Antibody Fv variants against the thiosulfate sulfurtransferase GlpE

A histidine supplied the only aromatic ring in a largely helical, alanine-rich site on the target, the thiosulfate sulfurtransferase GlpE from Mycobacteriales. All structures and binding outcomes here came from computation, not experiment.

Target sequence: MSRIDRILDAARSRYRRLPADEVPEALRRGAVLVDIRPQAQRAREGEVPGALVIERNVLEWRCDPTSDARLPQAVDDDVEWVILCSEGYTSSLAAAVLLDLGLHRATDVIGGYHALQAAVLLAELEPLGRC

Starting Fv: VH: EVQLVQSGAEVKKPGASVKVSCKASGYTLTDGTIHWVRQAPGQGLEWIGYIYAKVDVTTYRRKFQGRVTMTADTSTSTVYMELSSLRSEDTAVYYCARIDFTLARFDYWGQGTLVTVSS VL: DVQVTQSPSSLSASVGDRVTITCRSSQSLQLSNGKNRLSWYLHKPGKAPQLLIYEASNRASGVPDRFSGSGSGTDFTLTISSLQPEDFATYYCQQARGGTWTFGQGTKVEIK

Backbone model:
């Protein structure tokens, strides 16, 4: 097991990861779906309708309700942040860092964008999202 | 017209491996997933898993994890399913079927490939 | 894992009969938009399975009007309003929720 795999396992032990087919219900209850993929990846793979795009390198400042750089959605520590990447690896690390900030409802999507697409869920998200 | 055409019947001994092909025409292989489903004699349909050829990502039913490998060759519009450590219980007709990302149902199926495992 | 169970396992019927097959899921198959991730297939020996119904109640292209699907959540029904000689086959429900795409055990319909 690589060092990064151990860190990944530790991150994932701190919260319940969200299966792709539960994402529509999460949006219905007011969760904020965040796509952290770089623009080049989104262009190659496809956009996620209704997702808020926050690239990984600024995520923490945009989600921290005490930050001057916070987004309007970052209203308090009770926001359910659902982090999405391509395959569900870096999103787990990102979710763990948001937990470190006290964002206790942060989670990520198992299998990322590819899992949403394979489950035929992307069209289901557009009416539920804010973007 | 979408078609899925599979390789021909195979006869194998226990412990061997089999590799079944599924060639797609009439749609772009990267616009969907290809699933594999089998039916053993006297049994129902059994879902094995899928491959998402665009990004070479696979998902296998837990029962088959460690024995099944799915691959794709997008240049020939062909996916493959390899099943290893064959047992007599693996005797079945193997089907490929597609999901095109618009609806969650198998609209097109291959003709089936009989794999017989006998000593 | 999501499990789906069909009833009955087999039945015998005459041409013209109304046939009803049920499928029960261990978890709700209904998404938050109301759509149900349940399909029905017909399967004859020596042939590929054929899609009949998707999203619980939508007939696939080319499927005769005598086939209809109903139900929501955990309980689903396939109805054949007037059985024809070509309808003897095994029927399968199939769920597409929970990251898996599993089938019921099948219902064999035999024509007398």
């Amino acid at each position: 097991m690589s060092r990064i795999d151990r860190i990944l396992d530790a991150a994932r032990s701190r919260y319940r990861r969200l299966p792709a087919d539960e994402v529509p219900e999460a949006l219905r209850r007011g969760a904020v779906l965040v796509d952290i993929r770089p623009q080049a990846q989104r262009a190659r793979e496809g956009e996620v309708p209704g997702a808020l795009v926050i690239e990984r390198n600024v995520l923490e400042w945009r989600c921290d309700p005490t930050s001057d750089a916070r987004l309007p959605q970052a209203v308090d520590d009770d926001v359910e942040w659902v982090i999405l990447c391509s395959e569900g690896y870096t999103s787990s690390l990102a979710a763990a860092v948001l937990l470190d900030l006290g964002l206790h409802r942060a989670t990520d999507v198992i299998g990322g964008y590819h899992a949403l697409q394979a489950a035929v869920l992307l069209a289901e998200l557009e009416p539920l999202g804010r973007c | 017209e979408v078609q899925l055409v599979q390789s021909g019947a195979e006869v194998k001994k226990p412990g061997a491996s089999v590799k079944v092909s599924c060639k797609a025409s009439g749609y772009t292989l990267t616009d969907g997933t290809i699933h594999w489903v089998r039916q053993a004699p006297g049994q129902g349909l059994e879902w094995i898993g899928y491959i998402y050829a665009k990004v070479d990502v696979t998902t296998y039913r837990r029962k088959f994890q460690g024995r099944v490998t799915m691959t794709a060759d997008t240049s020939t519009s062909t996916v493959y399913m390899e099943l290893s450590s064959l047992r007599s219980e693996d005797t079945a007709v193997y089907y490929c079927a597609r999901i095109d990302f618009t609806l969650a149902r198998f609209d097109y199926w291959g003709q089936g490939t009989l794999v017989t495992v006998s000593s | 894992d999501v499990q789906v169970t069909q009833s009955p396992s087999s039945l015998s019927a005459s041409v013209g009969d109304r046939v009803t097959i049920t499928c029960r899921s261990s978890q709700s198959l209904q998404l938050s938009n109301g759509k149900n991730r349940l399909s029905w297939y017909l399967h004859k020996p020596g042939k590929a399975p054929q899609l009949l119904i998707y999203e619980a109640s939508n007939r696939a292209s080319g499927v005769p009007d005598r086939f209809s699907g109903s139900g929501s959540g955990t309980d689903f029904t396939l109805t054949i309003s007037s059985l024809q000689p070509e309808d003897f086959a095994t029927y399968y429900c199939q769920q597409a929720r929970g990251g898996t795409w599993t089938f019921g055990q099948g219902t064999k319909v035999e024509i007398k």

Binder residues are marked HC (heavy chain) or LC (light chain), and unmarked residues belong to the target. Numbering is sequential along each chain.

The first mutant carried LC p.Trp101Tyr in CDR-L3, where the tryptophan rested against Ala119. Introduced into the binder, the mutation severely compromised predicted affinity. The mutant could not be placed reliably, so its contacts offered no explanation, and the starting design remained the parent.

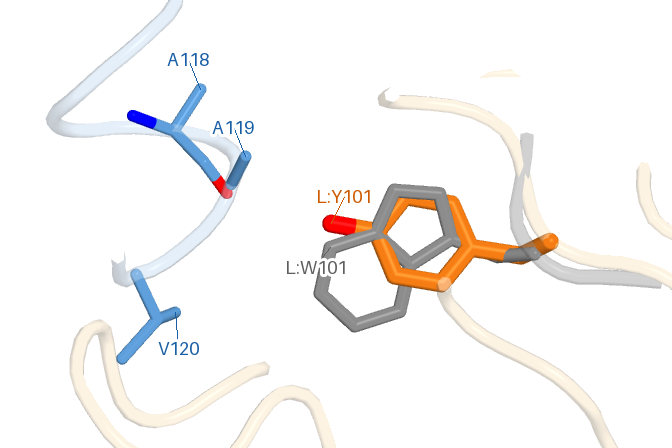
LC p.Trp101Tyr is overlaid on the parent's pose near Ala118, Ala119 and Val120, with the old side chain gray, the new one orange and target residues blue. The close-ups each come from a single predicted structure, whose polar contacts are dashed; the discussion ignores those that don't recur across predictions.

LC p.Arg37Trp replaced a CDR-L1 arginine that hydrogen-bonded to the backbone of Ala119 and Val120. It appeared inconsequential for predicted binding and was not kept. Tryptophan only grazed Val120, Ala123 and Glu124, and the pose shifted. New contacts, including a salt bridge from LC Arg97 to Glu124, may have offset those lost.

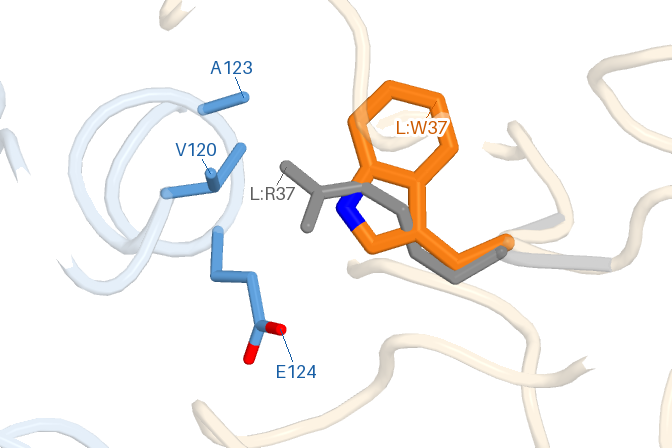
LC p.Arg37Trp is shown with Val120, Ala123 and Glu124, the parent overlaid on the mutant's pose.

HC p.Ile99Leu altered a CDR-H3 residue in marginal contact with Val120. Relative to the parent, the mutant was predicted to bind better, and it became the new parent. Leucine was equally marginal, but the pose moved: HC Tyr52 met Ala118, HC Val55 met Glu87, and LC Arg37 settled against Val120. Contacts from HC Tyr52 to Gln117, LC Leu31 to Leu121 and LC Asn33 to Glu124 were lost. The benefit probably came from this reseating.

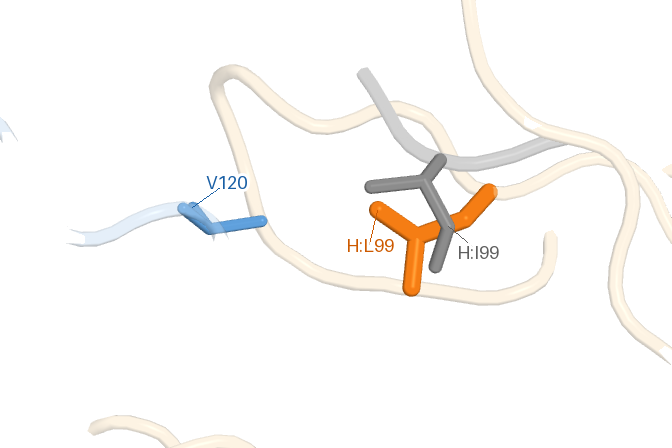
HC p.Ile99Leu is shown beside Val120.

LC p.Trp101Tyr was tried again in this parent, where the tryptophan touched both Ala119 and Val120. It gave a greatly compromised computed affinity and was dropped. Tyrosine hydrogen-bonded to the backbone of Ala118 and Ala119, while HC Tyr50 lost contact with Ala118. The new bonds apparently did not repay the lost nonpolar packing and the cost of burying a hydroxyl.

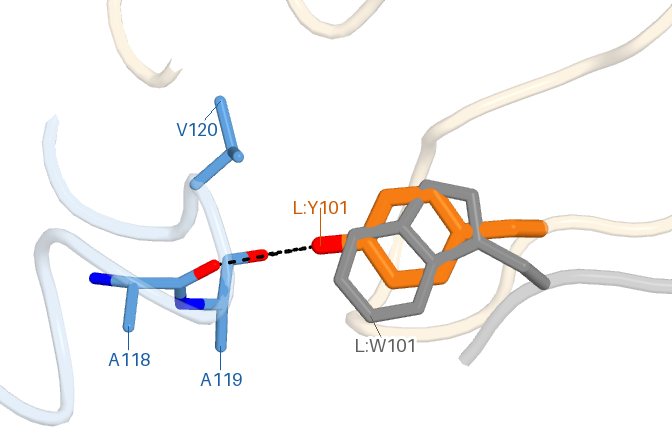
LC p.Trp101Tyr is shown with Ala118, Ala119 and Val120.

LC p.Arg97Asn changed a CDR-L3 arginine that had initially paired with Asp21 but now lay against Glu124 in a salt bridge. The mutation appeared detrimental to modelled binding and was discarded. Asparagine scarcely reached Glu124, suggesting that it was too short to replace either the packing or the charge pair.

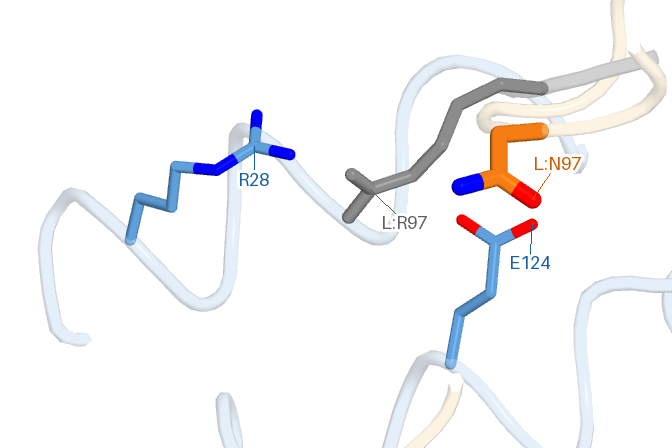
LC p.Arg97Asn is shown with Arg28 and Glu124.

LC p.Trp101Phe exchanged the indole lying on Ala119 and Val120 for a phenyl ring. This mutant was expected to bind better than the parent and was carried forward. Phenylalanine kept both contacts. A compact, wholly nonpolar ring probably suited these small aliphatic residues, and the contrast with tyrosine implicated the hydroxyl in the earlier losses.

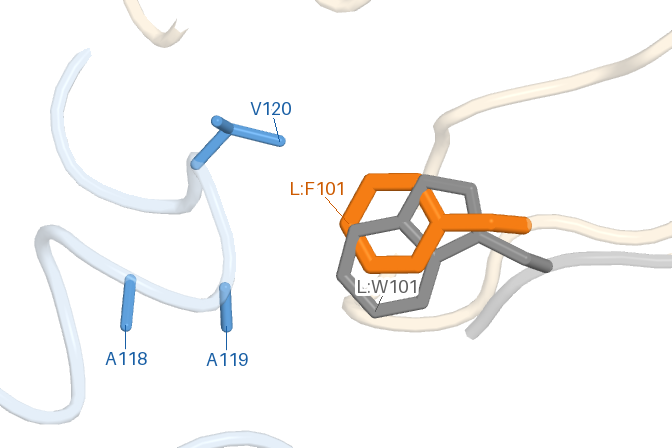
LC p.Trp101Phe is shown with Ala118, Ala119 and Val120.

LC p.Gly98Ala added a methyl group in CDR-L3, where the glycine backbone hydrogen-bonded to Glu124. Predicted affinity was conserved, and glycine was retained. Alanine made the same bond, as was reasonable for an interaction that needed no side chain.

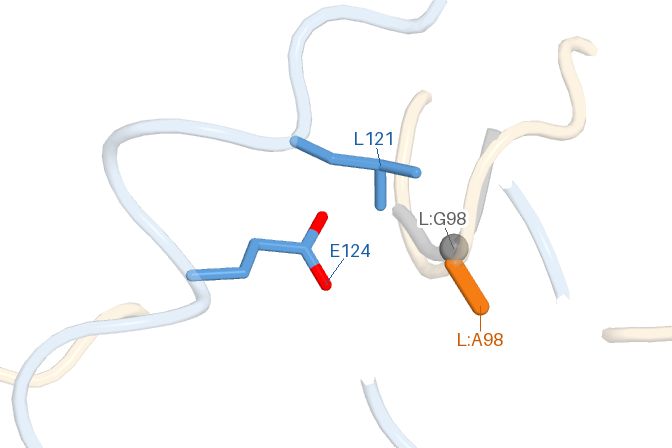
LC p.Gly98Ala is shown with Leu121 and Glu124.

HC p.Thr33Pro replaced a CDR-H1 threonine that sat against Ala118. It appeared beneficial to computed binding and entered the parent. Proline touched the same alanine, so the contacts alone did not explain the gain. Its ring may have stiffened the loop or offered a less polar surface to the alanine methyl.

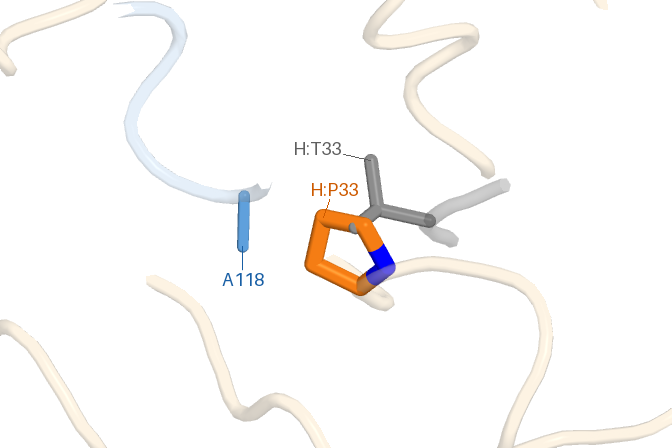
HC p.Thr33Pro is shown beside Ala118.

LC p.Arg97Tyr put a neutral aromatic residue in place of the arginine paired with Glu124. Relative to the parent, the mutant was predicted to bind about the same, and it was not adopted. The salt bridge disappeared, but tyrosine still lay against Glu124, and LC Leu31 gained contact with Ala123. Taken with the asparagine result, this suggested that reach and packing could substitute for charge.

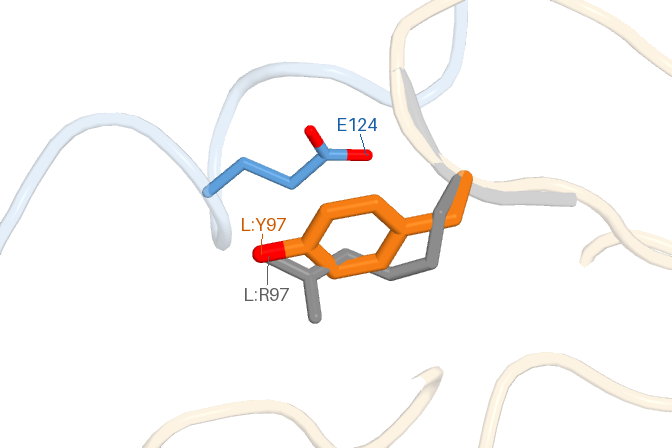
LC p.Arg97Tyr is shown beside Glu124.

LC p.Arg37Tyr changed the CDR-L1 arginine that now leaned on Val120. It left modelled affinity essentially conserved, and the parent stood. Tyrosine preserved that contact, while LC Leu31 reached Ala123 and LC Arg97 lost its packing against Glu124. These changes may have cancelled out.

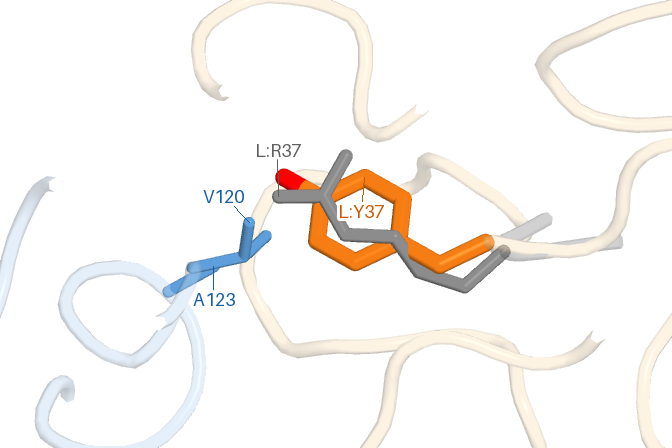
LC p.Arg37Tyr is shown with Val120 and Ala123.

LC p.Ser32Arg lengthened a CDR-L1 residue that brushed Ala123 and Glu126. It appeared to matter little for predicted binding and was set aside. Arginine contacted Glu126 and Pro127 and formed a salt bridge with the glutamate. At the edge of the site, that pair may only just have repaid the cost of desolvating and ordering a flexible side chain.

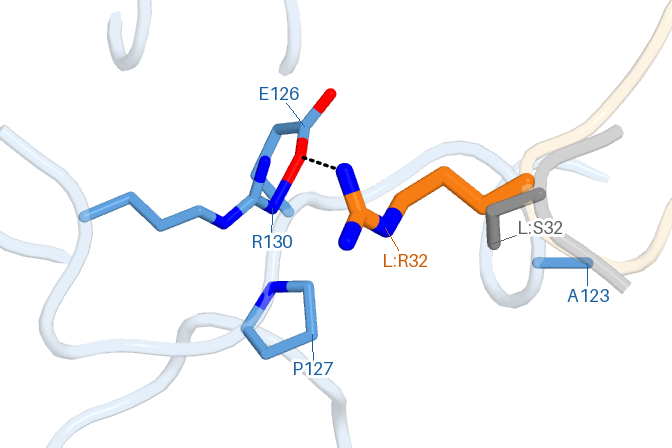
LC p.Ser32Arg is shown with Ala123, Glu126, Pro127 and Arg130.

HC p.Val55Thr swapped a methyl for a hydroxyl in CDR-H2, where valine nestled against Glu87, Gly111 and His114. The mutant was computed to bind worse than the parent, so valine stayed. Threonine kept Glu87 and His114 but lost Gly111, although HC Tyr50 regained Ala118. Because the two side chains are similar in shape, added polarity was the likely cause.

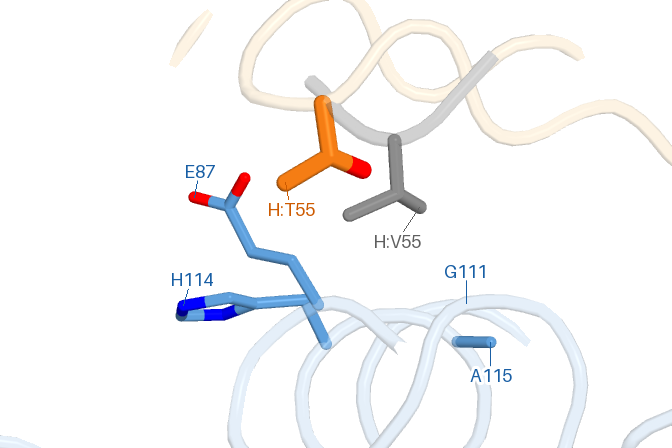
HC p.Val55Thr is shown with Glu87, Gly111, His114 and Ala115.

HC p.Pro33Phe substituted an aromatic side chain for the proline on Ala118. Introduced into the binder, it sharply compromised predicted affinity and was rejected. Phenylalanine still touched Ala118, joined by HC Tyr50, but HC Val55 lost Gly111. The larger ring probably crowded the helix and disturbed the fit of neighbouring CDR-H2.

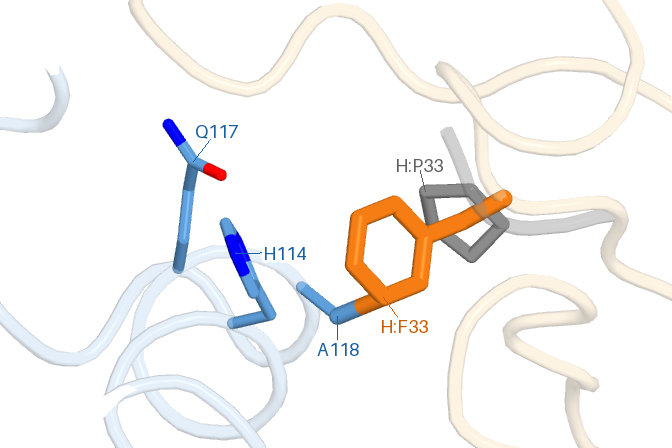
HC p.Pro33Phe is shown with His114, Gln117 and Ala118.

LC p.Arg37Gly removed the side chain resting on Val120. It appeared inconsequential for computed binding and was not kept. Glycine made no stable target contact, but LC Leu31 touched Ala123 and LC Ser32 hydrogen-bonded to that residue's backbone. The rest of CDR-L1 thus seemed able to compensate.

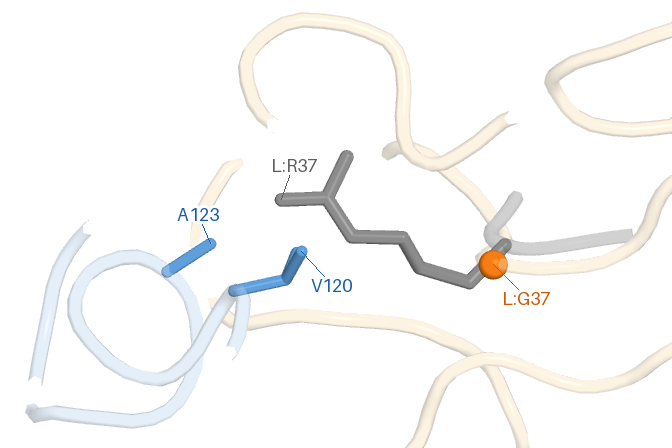
LC p.Arg37Gly is shown with Val120 and Ala123.

The best design combined HC p.Thr33Pro, HC p.Ile99Leu and LC p.Trp101Phe. It was predicted to bind far better than the starting Fv, and its interface was modelled with confidence.

Final Fv: VH: EVQLVQSGAEVKKPGASVKVSCKASGYTLTDGPIHWVRQAPGQGLEWIGYIYAKVDVTTYRRKFQGRVTMTADTSTSTVYMELSSLRSEDTAVYYCARLDFTLARFDYWGQGTLVTVSS VL: DVQVTQSPSSLSASVGDRVTITCRSSQSLQLSNGKNRLSWYLHKPGKAPQLLIYEASNRASGVPDRFSGSGSGTDFTLTISSLQPEDFATYYCQQARGGTFTFGQGTKVEIK

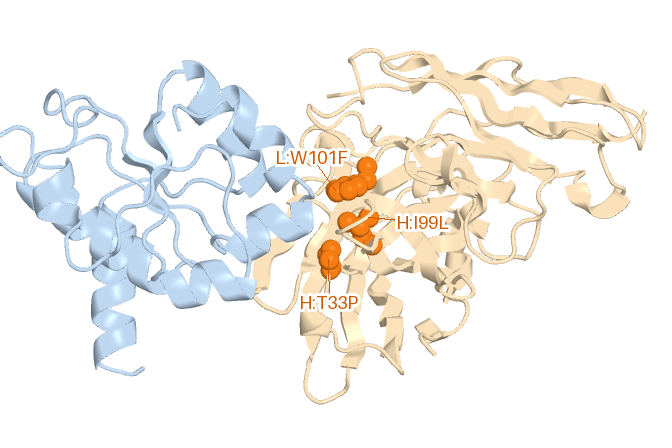
The final complex is shown with the target pale blue, the binder pale orange and the side chains that differ from the start as orange spheres.

Overall, the predictions favored close nonpolar coverage of Ala118, Ala119 and Val120, with a compact proline at HC 33 and phenylalanine at LC 101, alongside the unvaried HC Tyr52, HC Phe101 and HC Ala104. Leucine was preferred at HC 99, apparently for its effect on the pose. On one flank, the surface around Gly111 and His114 suited a nonpolar valine at HC 55. On the other, Glu124 took a backbone hydrogen bond from LC 98 and suited a long side chain, arginine or tyrosine, at LC 97. LC 37 tolerated very different residues, and an extra salt bridge from LC 32 brought no clear gain. The predictions argued against hydroxyl groups at LC 101 and HC 55, a bulky ring at HC 33 and a short side chain at LC 97.